The surface covered by the nanobody lay across a sheet and a neighbouring helix of a bacterial HicB-like antitoxin, with hydrophobic side chains on the strands and an acidic loop at one edge. Structures and changes in binding came from prediction, and none was measured at the bench.

Target: MKYRVIIEQDEDGMYVVHCPSLPGCVSQGRTRDEARANIRDAIAGYLASLREHGEAVPPPIEEEIVEVGA

Starting nanobody, numbered sequentially along the chain: QVQLQESGGGLVAAGGSLRLSCAASGNFVRLMPMGWYRQAPGKERELVASIFSTIVTHYADSVKGRFTISRDNAKNTVYLAMASLKPEDTAVYYCAAAPGRPGFTNMLLAEFYDYWGQGTQVTVSS

The two are predicted to dock like this:
Amino acid sequence: MKYRVIIEQDEDGMYVVHCPSLPGCVSQGRTRDEARANIRDAIAGYLASLREHGEAVPPPIEEEIVEVGA
Amino acid sequence: QVQLQESGGGLVAAGGSLRLSCAASGNFVRLMPMGWYRQAPGKERELVASIFSTIVTHYADSVKGRFTISRDNAKNTVYLAMASLKPEDTAVYYCAAAPGRPGFTNMLLAEFYDYWGQGTQVTVSS
């Protein structure tokens, strides 16, 4: 299954990443590639923890673009 | 190496508001997940809210829509704005921080938090 992640830079230039469908799953990196690798590892650990505790994997988060009137 | 100090607790009537503050020593906490936990007498400590950087937040279902966590990196301070308070919110509120490391599997689990404050009492009268 593919997981959507959101990558943003904070005021110090660090790349901050989270996985919206896995609450609490976060990472960071000095570069975008480093942050991407770190969130991949965090997701793997999150899923392993769910399996150990017999918990269901949350479904992917749905995204929509909503047009707002002026 | 990280010290956390909570403030802003007190006695408040139901329906009222409080704002808790957690001051952290030094700048090292900017990259740490931080959270607020609470513990009522005779109950287990529970997550209230957590924040990573100033960007990623999570709330317990029991406080969604009423509490807001925020972070001021310039002051190394995390806040918990509490509104529409209920007697069930009565507890000692603890600030917590996780070690700074590349990836955190789950910032919602207390087992990943190494640093804890001494707590501040919040009492909501009926």

Each trial was compared with the template, the best design up to that point. All substitutions were in the binder.

Trial 1 was L108K in CDR3, where the leucine rested against the target's P23 and G24. The substitution was predicted to make the nanobody bind worse and was dropped. No reliable pose emerged; this small nonpolar patch probably offered nothing to offset a charge.

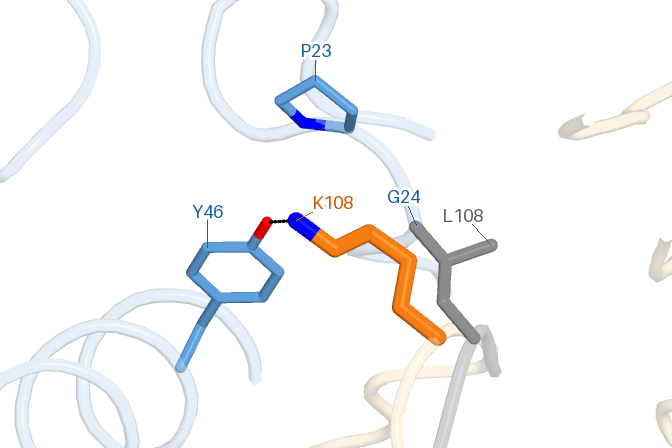
L108K beside target P23, G24 and Y46, with the old side chain gray, the new one orange and target residues blue. In every panel, a dashed line is a polar contact in that particular model; only those that persist from model to model count as bonds in the text.

Trial 2, S53I, replaced a CDR2 serine touching target V16. Against the template, it lowered predicted affinity and was discarded. The placement became uncertain, perhaps because a bulky, branched side chain fitted poorly near the acidic loop.

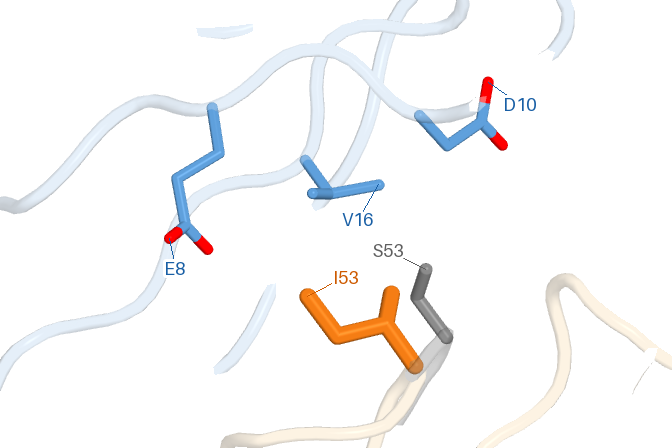
S53I with target E8, D10 and V16.

Trial 3 combined R101K and N106H in CDR3. The arginine had no steady partner, while the asparagine lay on target Y46. With both made, modelled affinity was preserved, and the template stood. The lysine remained free and the histidine still met Y46, so little had changed.

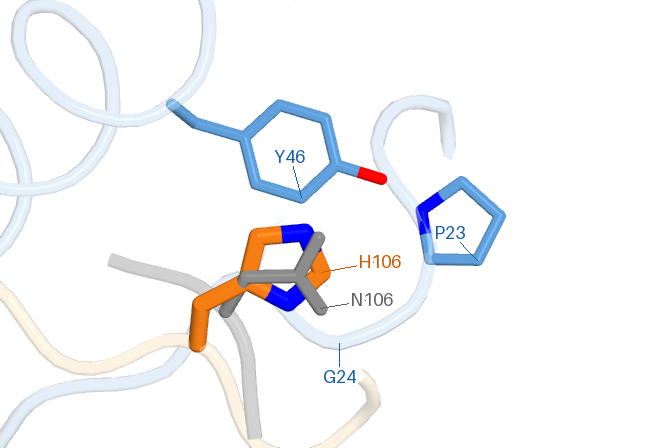
N106H with target P23, G24 and Y46.

Trial 4 was L31H, at a CDR1 leucine contacting target M14 and Q28. For predicted binding it was neutral, and it was not kept. The histidine touched D12 and M14 and hydrogen-bonded to D10 and, through backbone, to Q28. Polar gains may have balanced lost hydrophobic contact.

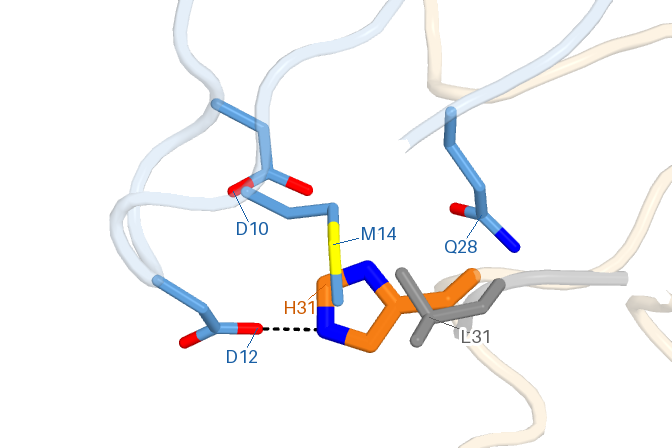
L31H with target D10, D12, M14 and Q28.

Trial 5 paired P102H with G103S in CDR3. The proline touched target N38 and shared a backbone hydrogen bond with Q28; the glycine grazed V26, S27 and N38. The variant was predicted to bind no differently and was set aside. Neither new residue held a contact, but binder R30 gained a salt bridge to target D10 and L31 a backbone bond to Q28, possibly compensating.

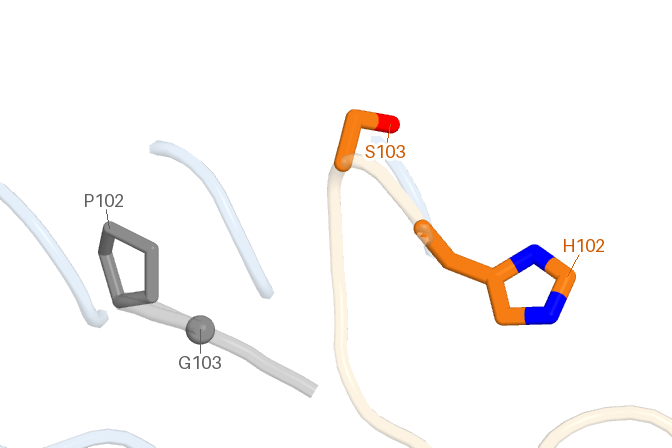
P102H and G103S, with the old binder laid onto the new pose and no target residue near enough to draw.

Trial 6 changed the same proline, with its Q28 and N38 contacts, through P102Q alone. Computed affinity stayed at baseline, leaving the template unchanged. The glutamine found no lasting partner, suggesting that the proline's contacts were dispensable.

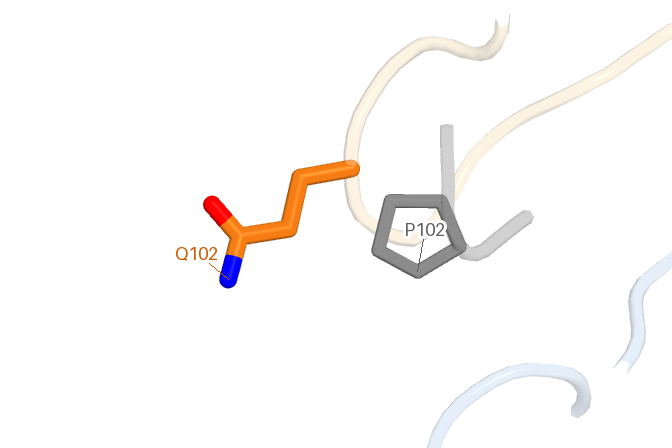
P102Q, with the old binder overlaid on the new pose and no target residue within drawing range.

Trial 7 joined L31Y to I55P. The leucine lay on target M14 and Q28, and the CDR2 isoleucine on E8. Predicted affinity slipped, and both were dropped. The complex could not be placed with confidence. Tyrosine might have crowded the site, or proline distorted CDR2, but their effects were not separated.

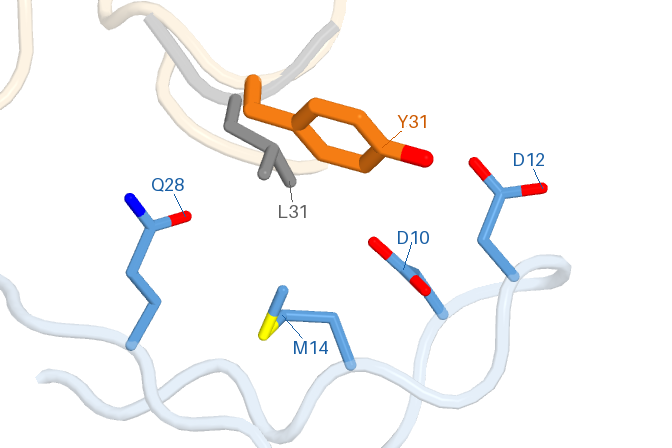
L31Y laid onto the earlier design's pose, with target D10, D12, M14 and Q28.

Trial 8, F52I, altered a CDR2 phenylalanine spanning target V16, V26, S27 and Q28. It was detrimental to modelled binding and was rejected. No dependable pose remained. Isoleucine, though hydrophobic, probably could not cover the sheet as a flat ring did.

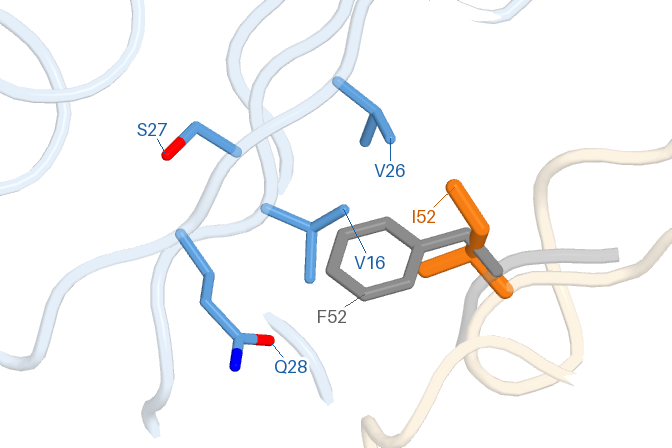
F52I with target V16, V26, S27 and Q28.

Trial 9 was P102D, again at the proline contacting target Q28 and N38. It was predicted to make the nanobody bind better and entered the template. The aspartate had no steady contact, although binder L31 gained a backbone bond to Q28 and N106 reached G24. The loop may have resettled, but the contacts did not explain why aspartate helped when glutamine had not.

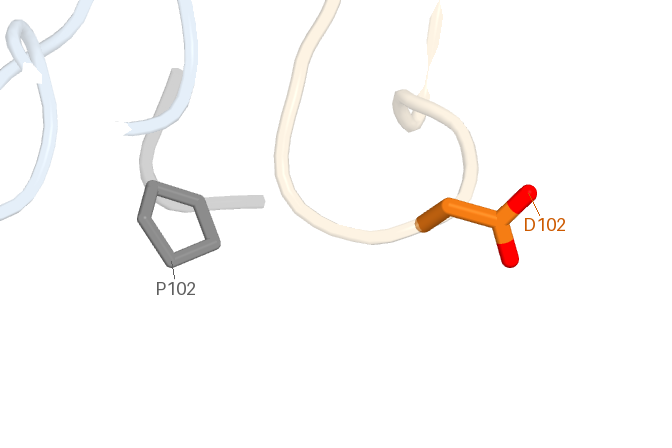
P102D, with the old binder superposed on the new pose and no target residue close enough to show.

Trial 10 combined V29E, at a CDR1 position without a stable partner, and F104Y, whose CDR3 phenylalanine now lay on target helix residues A42, G45 and Y46. Together they raised predicted affinity over the template, and both were carried forward. E29 stayed free and Y104 kept the same neighbours. Binder R30 gained target D10 and M14, and framework N73 reached E11, while the L31–Q28 bond and S53–V16 contact disappeared. A shift toward the acidic loop may have helped; neither substitution could be credited alone.

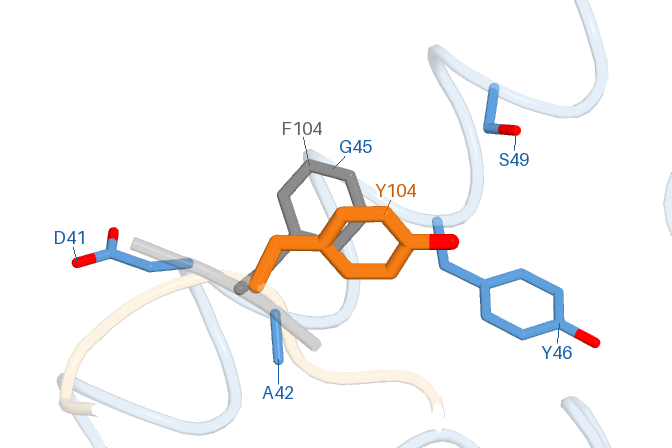
F104Y with target D41, A42, G45, Y46 and S49.

Trial 11, N106R, replaced the asparagine touching target G24 and Y46. Computed affinity was preserved, and the substitution was not adopted. The arginine lay on Y46, hydrogen-bonded to S49 and formed a salt bridge with target E55. Binder R30, F52 and N73 each lost contact elsewhere, which may have cancelled the gains.

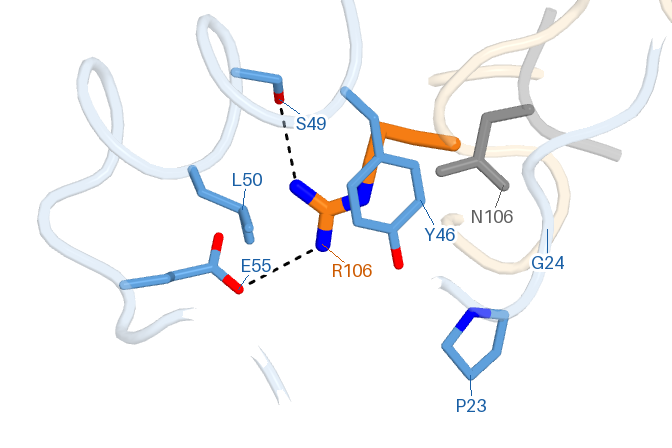
N106R with target P23, G24, Y46, S49, L50 and E55.

Trial 12 paired F52L with T105K. The phenylalanine covered target V16 and V26 through Q28, and the CDR3 threonine brushed G24, C25 and V26. The pair was strongly detrimental to predicted binding and was discarded. No convincing pose was found. Losing the ring plausibly hurt, as with F52I, but the lysine's share was unknown.

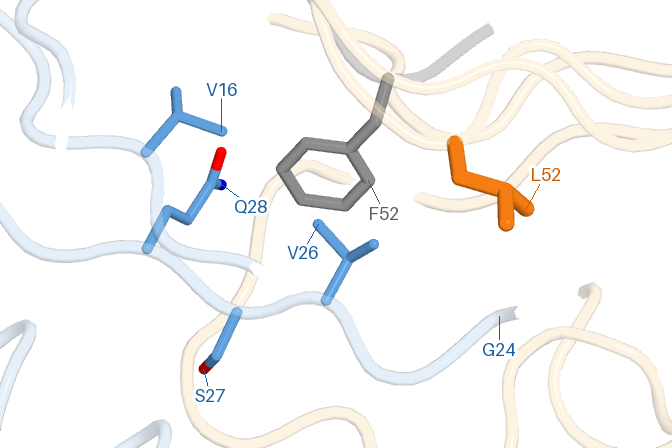
F52L with target V16, G24, V26, S27 and Q28.

Trial 13 was I55R, where the isoleucine now contacted target E8, D10 and V16. The variant was expected to bind worse and was dropped. The arginine touched only E8, with no salt bridge, and binder S53 and T54 lost hydrogen bonds to D10 and E11. Despite the nearby acids, compact hydrophobic packing seemed to suit this position better.

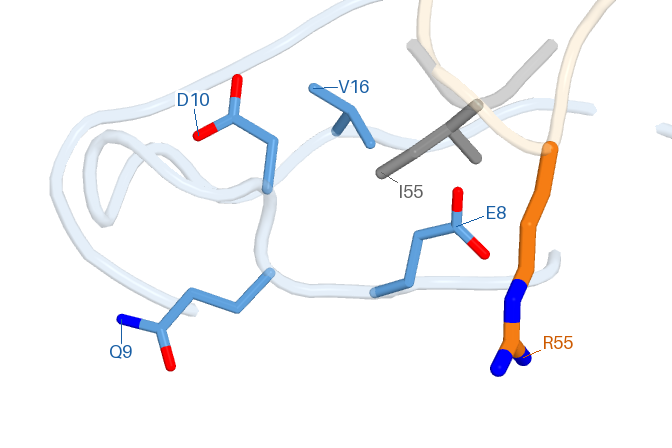
I55R with target E8, Q9, D10 and V16.

Trial 14, P33N, changed a CDR1 proline with no consistent target contact. Relative to the template it raised modelled affinity, and it was retained. The asparagine only skimmed target V26; binder R101 gained a backbone bond to Q28, and Y104 left A42. The benefit was probably indirect, perhaps through a freer backbone.

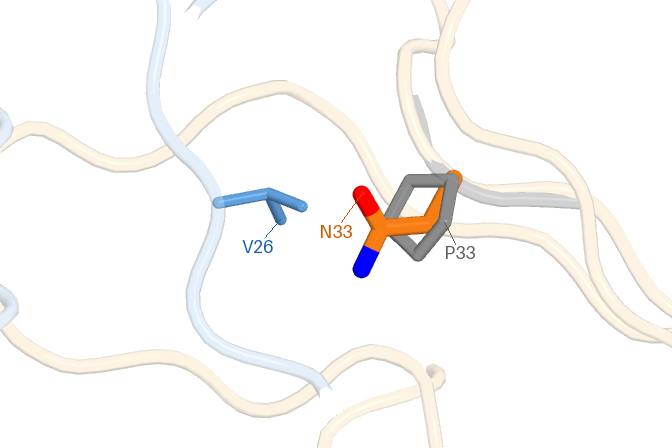
P33N with target V26.

Trial 15 was R101W, at the arginine now making that backbone bond to target Q28. Predicted affinity slipped, so arginine stayed. The tryptophan leaned on Q28 without the bond, and its rigid bulk may have suited the loop poorly.

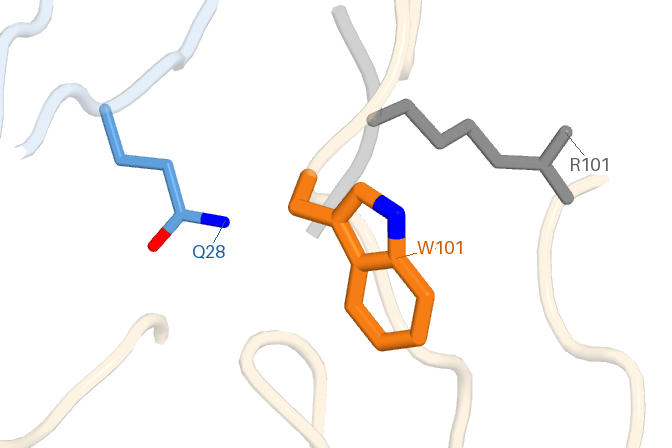
R101W with target Q28.

Trial 16, Y104V, replaced the tyrosine lying along target G45, Y46 and S49. For computed binding it was detrimental, and it was not kept. The valine reached only G45. Glycine leaves an open patch on a helix, which a ring could apparently fill better than a short side chain.

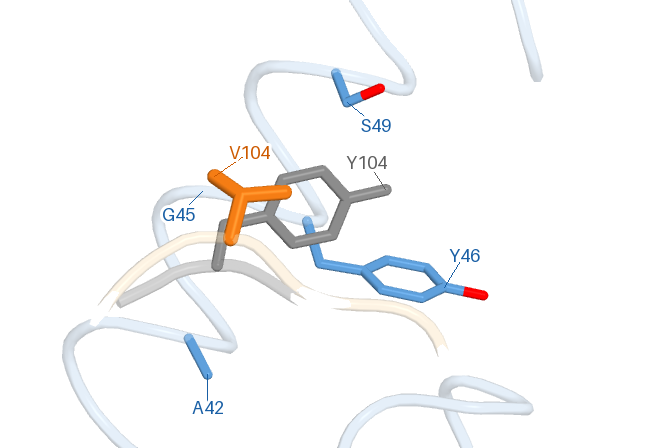
Y104V with target A42, G45, Y46 and S49.

Trial 17 combined R101W with M107Y. The arginine had its backbone bond to target Q28, while the CDR3 methionine touched G24 and V26 and shared a backbone bond with G24. The variant was predicted to bind worse and was rejected. All these contacts survived, so they did not explain the decline. R101W had already hurt alone, leaving the effect of M107Y unresolved.

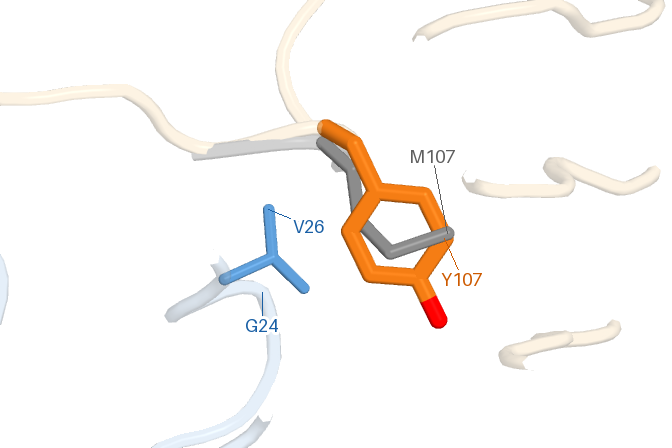
M107Y with target G24 and V26.

The best design came from trial 14 and carried V29E, P33N, P102D and F104Y. Its predicted binding was far better than at the start, though confidence in the interface was only moderate.

Final nanobody: QVQLQESGGGLVAAGGSLRLSCAASGNFERLMNMGWYRQAPGKERELVASIFSTIVTHYADSVKGRFTISRDNAKNTVYLAMASLKPEDTAVYYCAAAPGRDGYTNMLLAEFYDYWGQGTQVTVSS

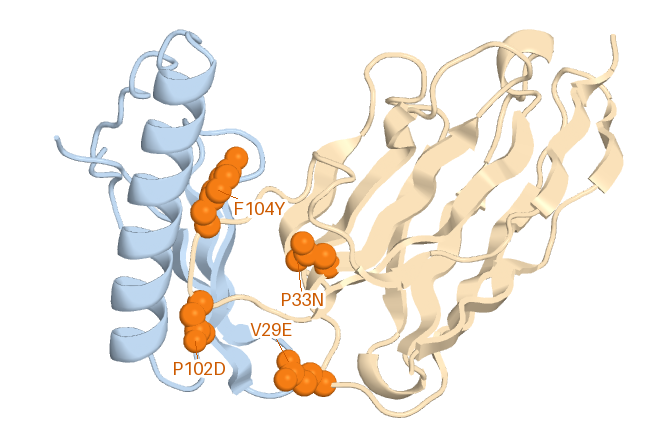
The final complex, with the target pale blue, the binder pale orange and side chains differing from the start as orange spheres.

For this target, the predictions favored an aromatic ring at binder position 52, over target V16 and V26, and another at 104, along G45 and Y46. They favored hydrophobic side chains at 55 and 108, with M107 holding target G24 through its backbone. At the acidic loop, the modelled interface used binder R30 for salt bridges to D10 and D12, and small polar residues at 53 and 54 for hydrogen bonds to D10 and E11. Asparagine at 33 and aspartate at 102 were preferred to proline, probably indirectly, even though D102 sat near the like charge of target E34. Position 106 tolerated other polar residues. The changes to avoid were aliphatic replacements for either ring, isoleucine at 53, tryptophan at 101, and positive charge at 55 or 108.